Side-chain replacements in a nanobody against a Roadblock/LAMTOR2 domain protein

The target was a Roadblock/LAMTOR2 domain-containing protein from a Bacillota bacterium.

Target sequence: MDYKVMLDGTLKKVEGVLTVSFCGVDGLGIANSTYPVLPPNLEIGDAQVATFIVHKRDSLKQIGVEGFVEDITIAGRYVVLIRMVSDDYFVSMICSQLVNIKKARYHLFLLAEQLKREIT

Starting nanobody, numbered sequentially along the chain: QVQLVESGGGLVQAGGSLRLSCAASGNLSKLFIMGWYRQTPGSQRELVATIALAKGGSAGNTNYVDSVKGRFTISGDNAKNTVYLQMSSLKPEDTAVYYCNLRNIRAPGSGGDNYWGQGTQVTVSS

Backbone model:
């Protein structure tokens, strides 16, 4: 299986998706795909996203909410989507603000389900 | 069962180079991460470099600790399940035992999917 090709395919399915990442919650990136020309100062932040997930899960657990599955964050000119593949691994997208969020979320879900089958 | 065979350590003068190798054998998952961690006495093991590998596929992302970026290069040979760490511009602070590591990428709860080599000493003299 060529996981970079899989992520490249997901990137191309939705106009406005700038990055697609597959990463562990420990911050170790496994594969990624990026649009050829990224906006200035935008970086692939796999480690930062991993930290966000760990902290968010811990905070939600303290108020009795478990089973973190996904996150949609709208921040400035970007939409950041996160979907868990397992407790230890996730996929994410950084998208432009004009992205079709429903379509992006759907294709990230499909990628996560395919990867879940690959690691089970 | 996975076995890791390390080679390439030794003594080198500051500014010099070494190349570490690690070959994996056994029942590997379809997707796994290999790399090196290092440890000095009295400290925890520190990540040095990792690379994601896939059976019958392309090598994936590399990860490096900041202190080795630009000096060390990790690479993989998917056909041989082998990784190499090219270490250049070595400094005395790089002196440590270097451990090869393999982590199978699987669903949580698999337990014994993290494997370590015996370690190889790298000593950088000033």
């Amino acid at each position: 299986m060529d996981y970079k090709v899989m992520l490249d395919g997901t990137l191309k399915k939705v106009e406005g998706v700038l990055t697609v990442s597959f990463c562990g919650v420990d911050g170790l990136g496994i594969a990624n795909s990026t649009y050829p020309v990224l906006p200035p100062n935008l970086e692939i932040g796999d480690a930062q996203v991993a930290t966000f997930i760990v902290h968010k899960r811990d905070s939600l657990k303290q108020i009795g909410v478990e089973g973190f599955v996904e996150d949609i964050t709208i921040a400035g000119r970007y939409v950041v989507l996160i979907r868990m593949v397992s407790d230890d691994y996730f996929v994410s997208m950084i998208c432009s603000q004009l992205v079709n969020i429903k379509k992006a979320r759907y294709h990230l879900f499909l990628l996560a389900e395919q990867l879940k089958r690959e690691i089970t | 069962q996975v076995q890791l065979v390390e080679s390439g350590g030794g003594l080198v003068q500051a500014g010099g180079s070494l190349r570490l190798s690690c070959a994996a054998s056994g029942n590997l998952s379809k997707l796994f991460i290999m790399g090196w961690y290092r440890q000095t006495p009295g400290s925890q093991r520190e990540l040095v470099a990792t690379i994601a590998l896939a059976k019958g596929g392309s090598a994936g992302n590399t990860n490096y600790v900041d202190s080795v970026k630009g000096r060390f290069t990790i690479s993989g040979d998917n056909a041989k399940n082998t990784v190499y760490l090219q270490m250049s511009s070595l400094k005395p602070e790089d002196t440590a035992v270097y451990y090869c590591n393999l982590r199978n990428i699987r669903a949580p709860g698999s337990g014994g999917d993290n494997y370590w080599g015996q370690g190889t000493q790298v000593t950088v003299s000033s």

All structures and binding outcomes below were predicted by computation, and none was measured.

1. Introducing Arg103Asn and Ile105Phe into the binder's CDR3 gave a large decline in predicted binding from the starting design. Arg103 had formed a salt bridge with target Asp26, while Ile105 had nestled among target Ile30, Tyr89 and Ile119. The variant could not be placed reliably on the target. Asparagine lacks arginine's charge and reach, and phenylalanine may have been too bulky, but the two effects could not be separated.

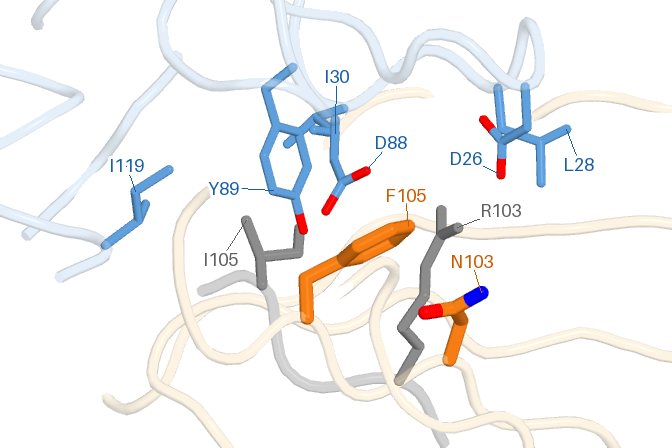
Arg103Asn and Ile105Phe near target Asp26, Ile30, Tyr89 and Ile119, with old side chains in gray, new ones in orange and target residues in blue. Only one of the repeated predictions is pictured each time, with dashes for its possible hydrogen bonds; the text counts only contacts that most of the models share.

2. The verdict on Asn104Tyr, in CDR3, was sharply reduced predicted binding. Asn104 had only grazed target Tyr89, and with tyrosine no dependable complex emerged. So light a contact did not explain the loss, although the large ring may have crowded the interface or disturbed the loop.

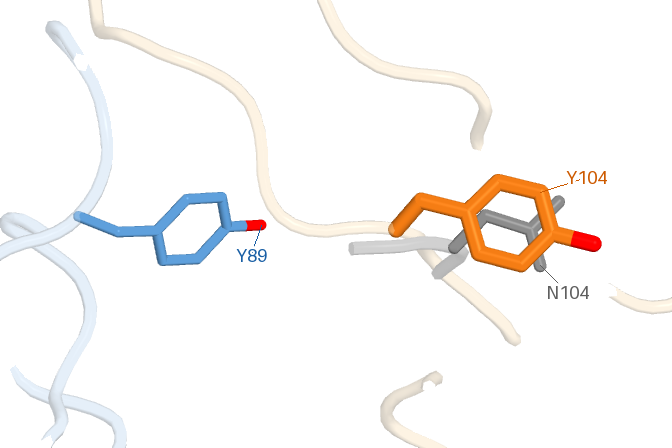
Asn104Tyr beside target Tyr89, with the variant laid onto the earlier design's pose.

3. With Arg106Ile in CDR3, the nanobody was predicted to bind more loosely than the running best. Both side chains merely brushed target Tyr89 and Ile119. The hydrophobic residue therefore added no real packing, and the contacts left the decline unexplained.

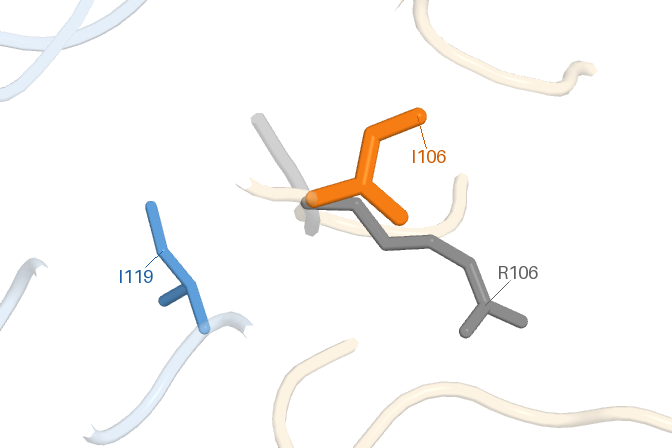
Arg106Ile beside target Ile119.

4. The predicted affinity of the Leu31Asp variant came out far behind the running best. Leu31, in CDR1, had rested against target Tyr3, Phe22 and Ile30, whereas the aspartate variant found no convincing binding position. Moving a carboxylate from water onto such a greasy surface is costly, which probably accounted for the result.

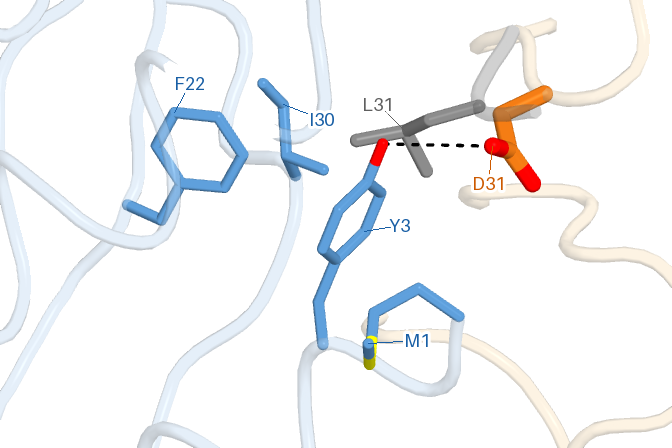
Leu31Asp near target Met1, Tyr3, Phe22 and Ile30.

5. For Leu31Trp with Arg106Lys, predicted affinity showed little departure from the running best. Tryptophan kept target Tyr3 and Phe22 and reached Met6, Leu115, Glu118 and Ile119, but gave up Ile30. Binder Ala54 also lost its contact with target Tyr3, while Lys106 skimmed the same residues as arginine had. The site evidently had room for a large aromatic group, but in this pairing broader contact brought no net gain.

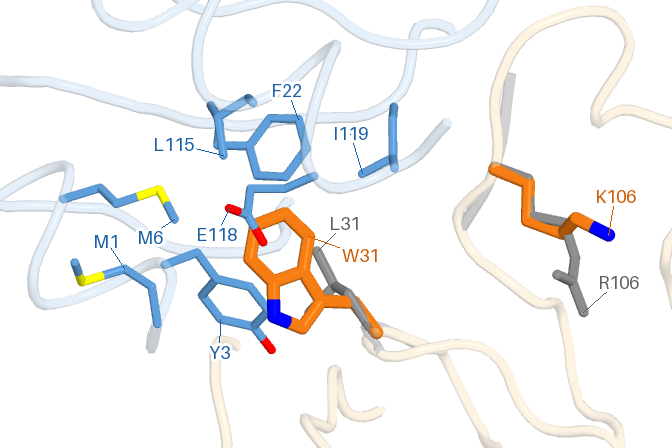
Leu31Trp and Arg106Lys with target Tyr3, Met6, Phe22, Leu115, Glu118 and Ile119.

6. What Ala54Phe did to predicted binding was weaken it. This CDR2 alanine had lain against target Tyr3, and phenylalanine extended the contact to Met1 and Asp2. A ring beside a charged, probably mobile chain end may have been a poorer fit than the compact methyl group.

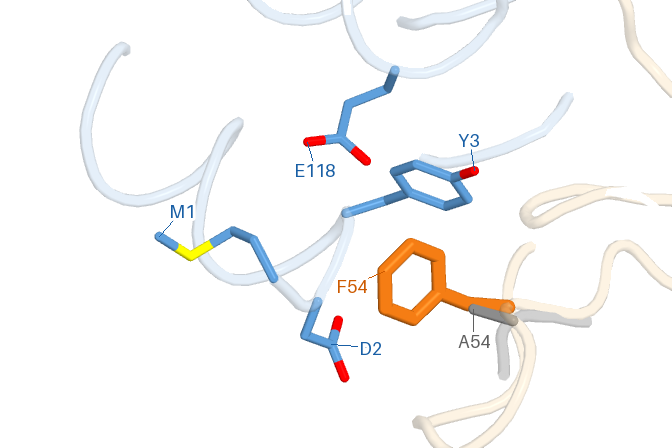
Ala54Phe near target Met1, Asp2, Tyr3 and Glu118.

7. Introducing Pro108Tyr and Gly109Pro into CDR3 improved predicted binding. Pro108 had leaned on target Ser86, whereas Tyr108 met Thr120 at the target's C-terminus. Gly109 had lacked a consistent partner, and Pro109 lightly touched target Asp88. Proline restricts the backbone, so shifting it by one position may have reshaped the loop favorably, though neither replacement could be credited alone. Both were carried forward in the new running best.

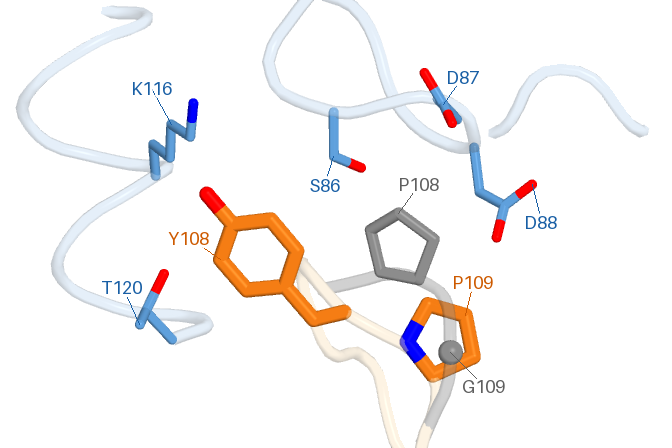
Pro108Tyr and Gly109Pro near target Ser86, Asp88, Lys116 and Thr120.

8. The verdict on Arg106Tyr was reduced predicted binding. Tyrosine, like arginine, made only glancing contact with target Ser86, Tyr89 and Ile119. Again the contacts offered no explanation, but the result with isoleucine suggested that this peripheral position suited a flexible, polar side chain better than a hydrophobic one.

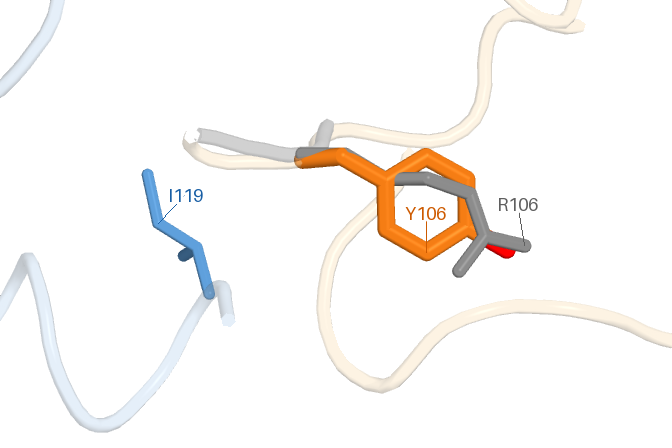
Arg106Tyr beside target Ile119.

9. A nanobody bearing Leu31Phe and Arg106Gln was predicted to bind about as tightly as the running best. Phe31 kept target Tyr3 but exchanged Phe22 and Ile30 for Met1 and Glu118, and Gln106 remained marginal beside target Tyr89 and Ile119. Elsewhere, binder Ile33 took over from binder Leu47 against target Leu28, and binder Tyr108 reached target Lys116. As with tryptophan, an aromatic residue at 31 seemed to rearrange the contacts without obvious benefit, and the running best was retained.

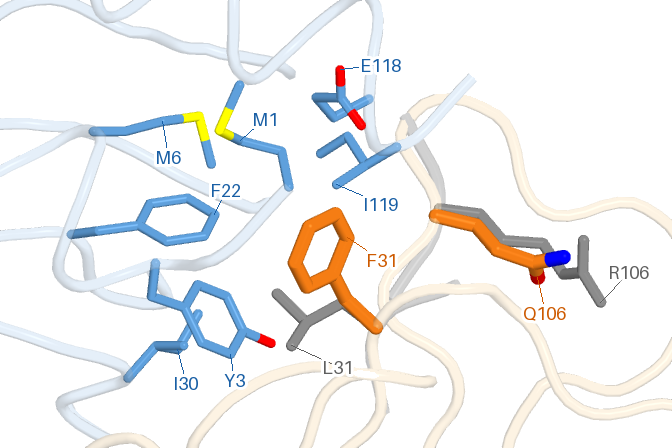
Leu31Phe and Arg106Gln with target Met1, Tyr3, Phe22, Ile30, Glu118 and Ile119.

10. Set against the running best, the variant with Ser58Gly and Arg103Asn fell far behind in predicted affinity. Ser58, in CDR2, had hydrogen-bonded to target Asp2, and Arg103 had paired with target Asp26. No trustworthy complex was obtained once both side chains were changed. Arg103Asn had now appeared in two severe losses, which pointed to the salt bridge, although this replacement was never tested alone.

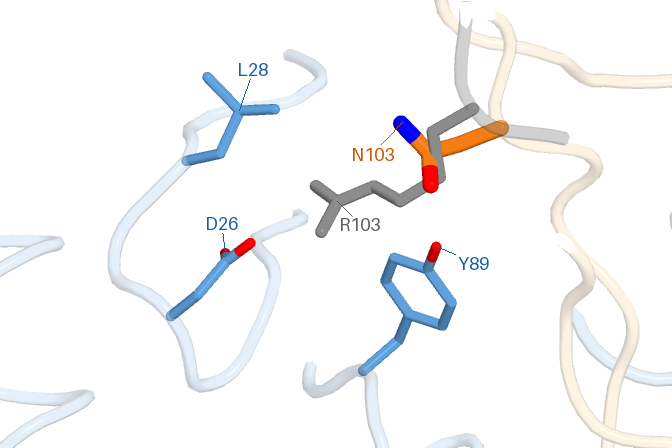
Arg103Asn near target Asp26, Leu28 and Tyr89.

11. For Ile105Arg, the prediction was a steep decline in affinity from the running best. Isoleucine had fitted among target Ile30, Tyr89 and Ile119, and with arginine the binding position became uncertain. A long, charged side chain was presumably ill suited to this hydrophobic site. Together with the phenylalanine variant, this suggested a need for moderate size as well as nonpolar character.

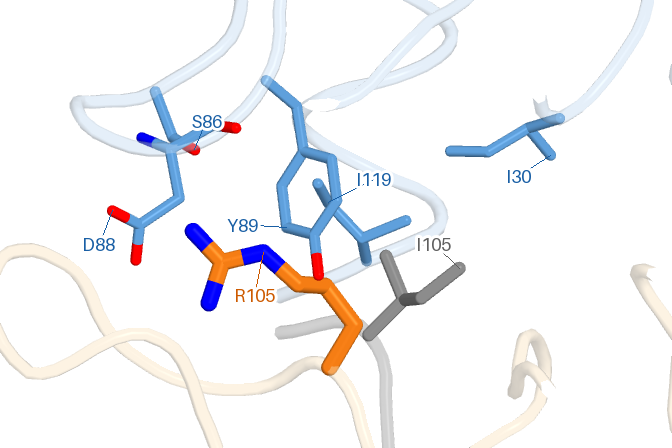
Ile105Arg near target Ile30, Asp88, Tyr89 and Ile119, with the variant laid onto the earlier design's pose.

12. What Ser29Pro did to predicted binding was weaken it greatly. This CDR1 serine had made no persistent contact with the target, yet the proline variant could not be docked with confidence. The cause was probably indirect: proline removes a backbone hydrogen-bond donor and may have distorted the loop that presented binder Leu31.

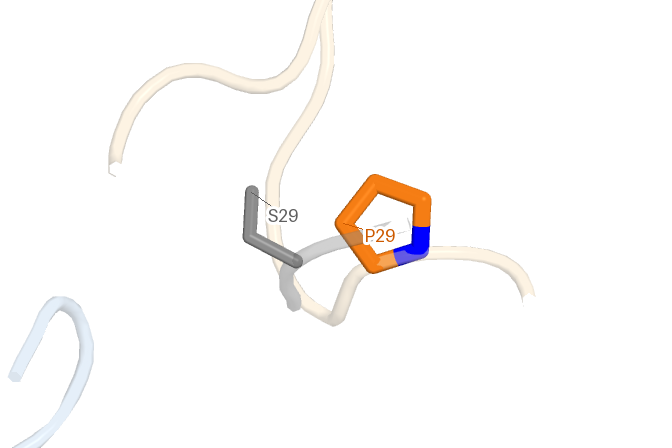
Ser29Pro, with no target residue close enough to be drawn.

13. Introducing Tyr108Arg brought an improvement in predicted binding. Tyrosine had lain against target Thr120, whereas arginine kept no regular partner. The new contacts appeared in CDR2, where binder Ser58 formed backbone-to-backbone hydrogen bonds with target Met1 and Tyr3, and binder Ala59 settled against Tyr3. Releasing the CDR3 tip may have let the nanobody seat itself better, though the link was not established. Arg108 joined Pro109 in the running best.

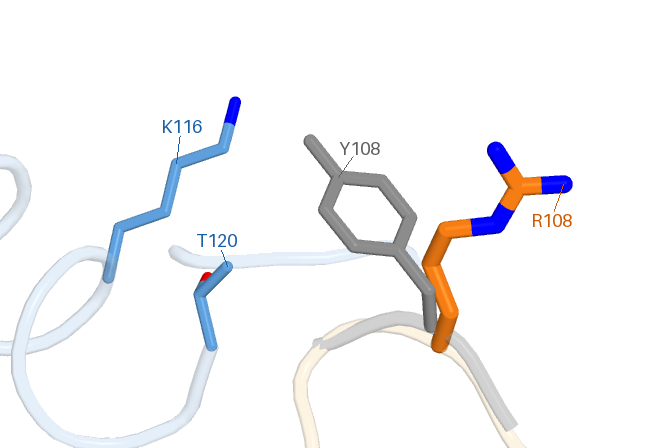
Tyr108Arg near target Lys116 and Thr120.

14. The verdict on Gly56Val, in CDR2, was greatly reduced predicted binding. Glycine had grazed target Met1, and valine added only a faint contact with Asp2. Meanwhile, binder Ser58 lost both backbone hydrogen bonds and binder Leu31 left target Ile30. Glycine can adopt backbone angles that branched valine resists, so the loop probably lost the shape needed to pair with the target's N-terminus.

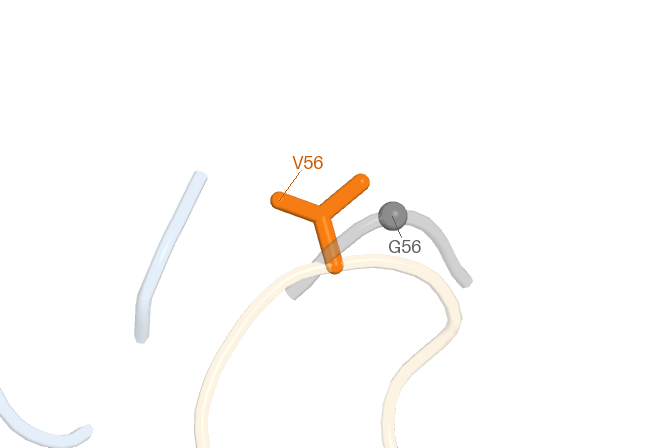
Gly56Val, with no target residue close enough to be drawn.

15. With Asn104Ser and Arg106Lys, the nanobody was predicted to be a looser binder than the running best. The light contacts of both positions with target Tyr89, and of 106 with Ile119, persisted. However, binder Leu31 moved from target Phe22 and Ile30 to Ile119, and binder Ser58 lost its bond to target Met1. New contacts of binder Lys30 with target Glu118 and binder Ile33 with target Leu28 apparently did not compensate. Lys106 had earlier been tolerated alongside Trp31, which cast suspicion on Ser104 without isolating it.

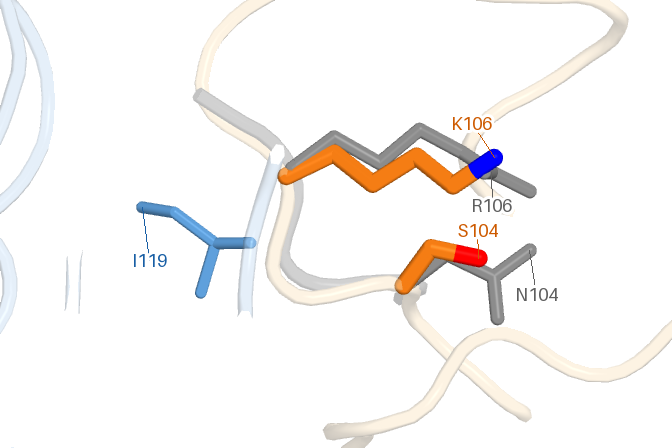
Asn104Ser and Arg106Lys, with target Ile119.

16. The predicted affinity of the Ile33Phe variant came out ahead of the running best. This CDR1 isoleucine had scarcely reached target Leu28 and Ile30, whereas phenylalanine lay firmly across Leu28, Gly29 and Ile30. The ring probably filled spare space over this nonpolar stretch, where glycine's lack of a side chain allows close approach. The replacement was kept.

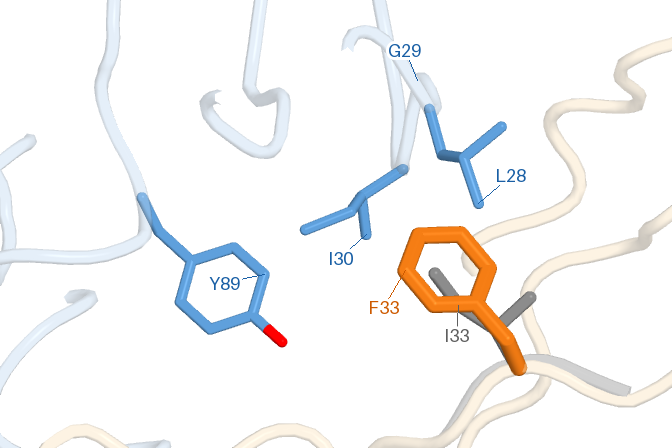
Ile33Phe with target Leu28, Gly29, Ile30 and Tyr89.

The best design overall differed from the start by Ile33Phe, Pro108Arg and Gly109Pro. It was predicted to bind far better than the starting nanobody, and its interface was modelled with confidence.

Final sequence: QVQLVESGGGLVQAGGSLRLSCAASGNLSKLFFMGWYRQTPGSQRELVATIALAKGGSAGNTNYVDSVKGRFTISGDNAKNTVYLQMSSLKPEDTAVYYCNLRNIRARPSGGDNYWGQGTQVTVSS

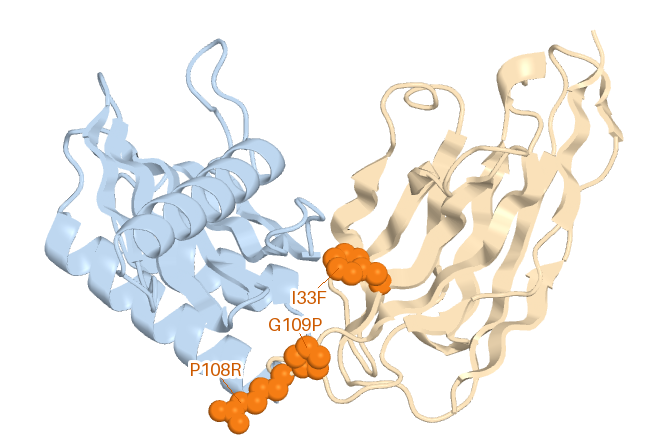
The final complex, with the target in pale blue, the binder in pale orange and the side chains that differ from the start as orange spheres.

The predictions favored a binder that covered the nonpolar surface around target Ile30. Leucine at binder position 31 met target Tyr3, Phe22 and Ile30, phenylalanine at 33 covered target Leu28 to Ile30, and isoleucine at 105 fitted among target Ile30, Tyr89 and Ile119. Polar interactions surrounded this core, including the salt bridge from binder Arg103 to target Asp26 and the backbone bonds from binder Ser58 to target Met1 and Tyr3. Several unvaried binder residues also took part: framework Asn61 and Asn63 hydrogen-bonded along target Gly29 to Asn32, and Ala107 bonded to the backbone of target Ile119.

Around these contacts, the predictions favored small residues at binder positions 54 and 56, asparagine at 104, a long polar side chain at 106, and arginine followed by proline at 108 and 109. They disfavored aspartate at 31, arginine at 105, proline at 29 and, less certainly, loss of the charge at 103. Added bulk helped the modelled binding at 33, where it turned a marginal hydrophobic contact into a close one, but was better avoided at 54, 56 and 104.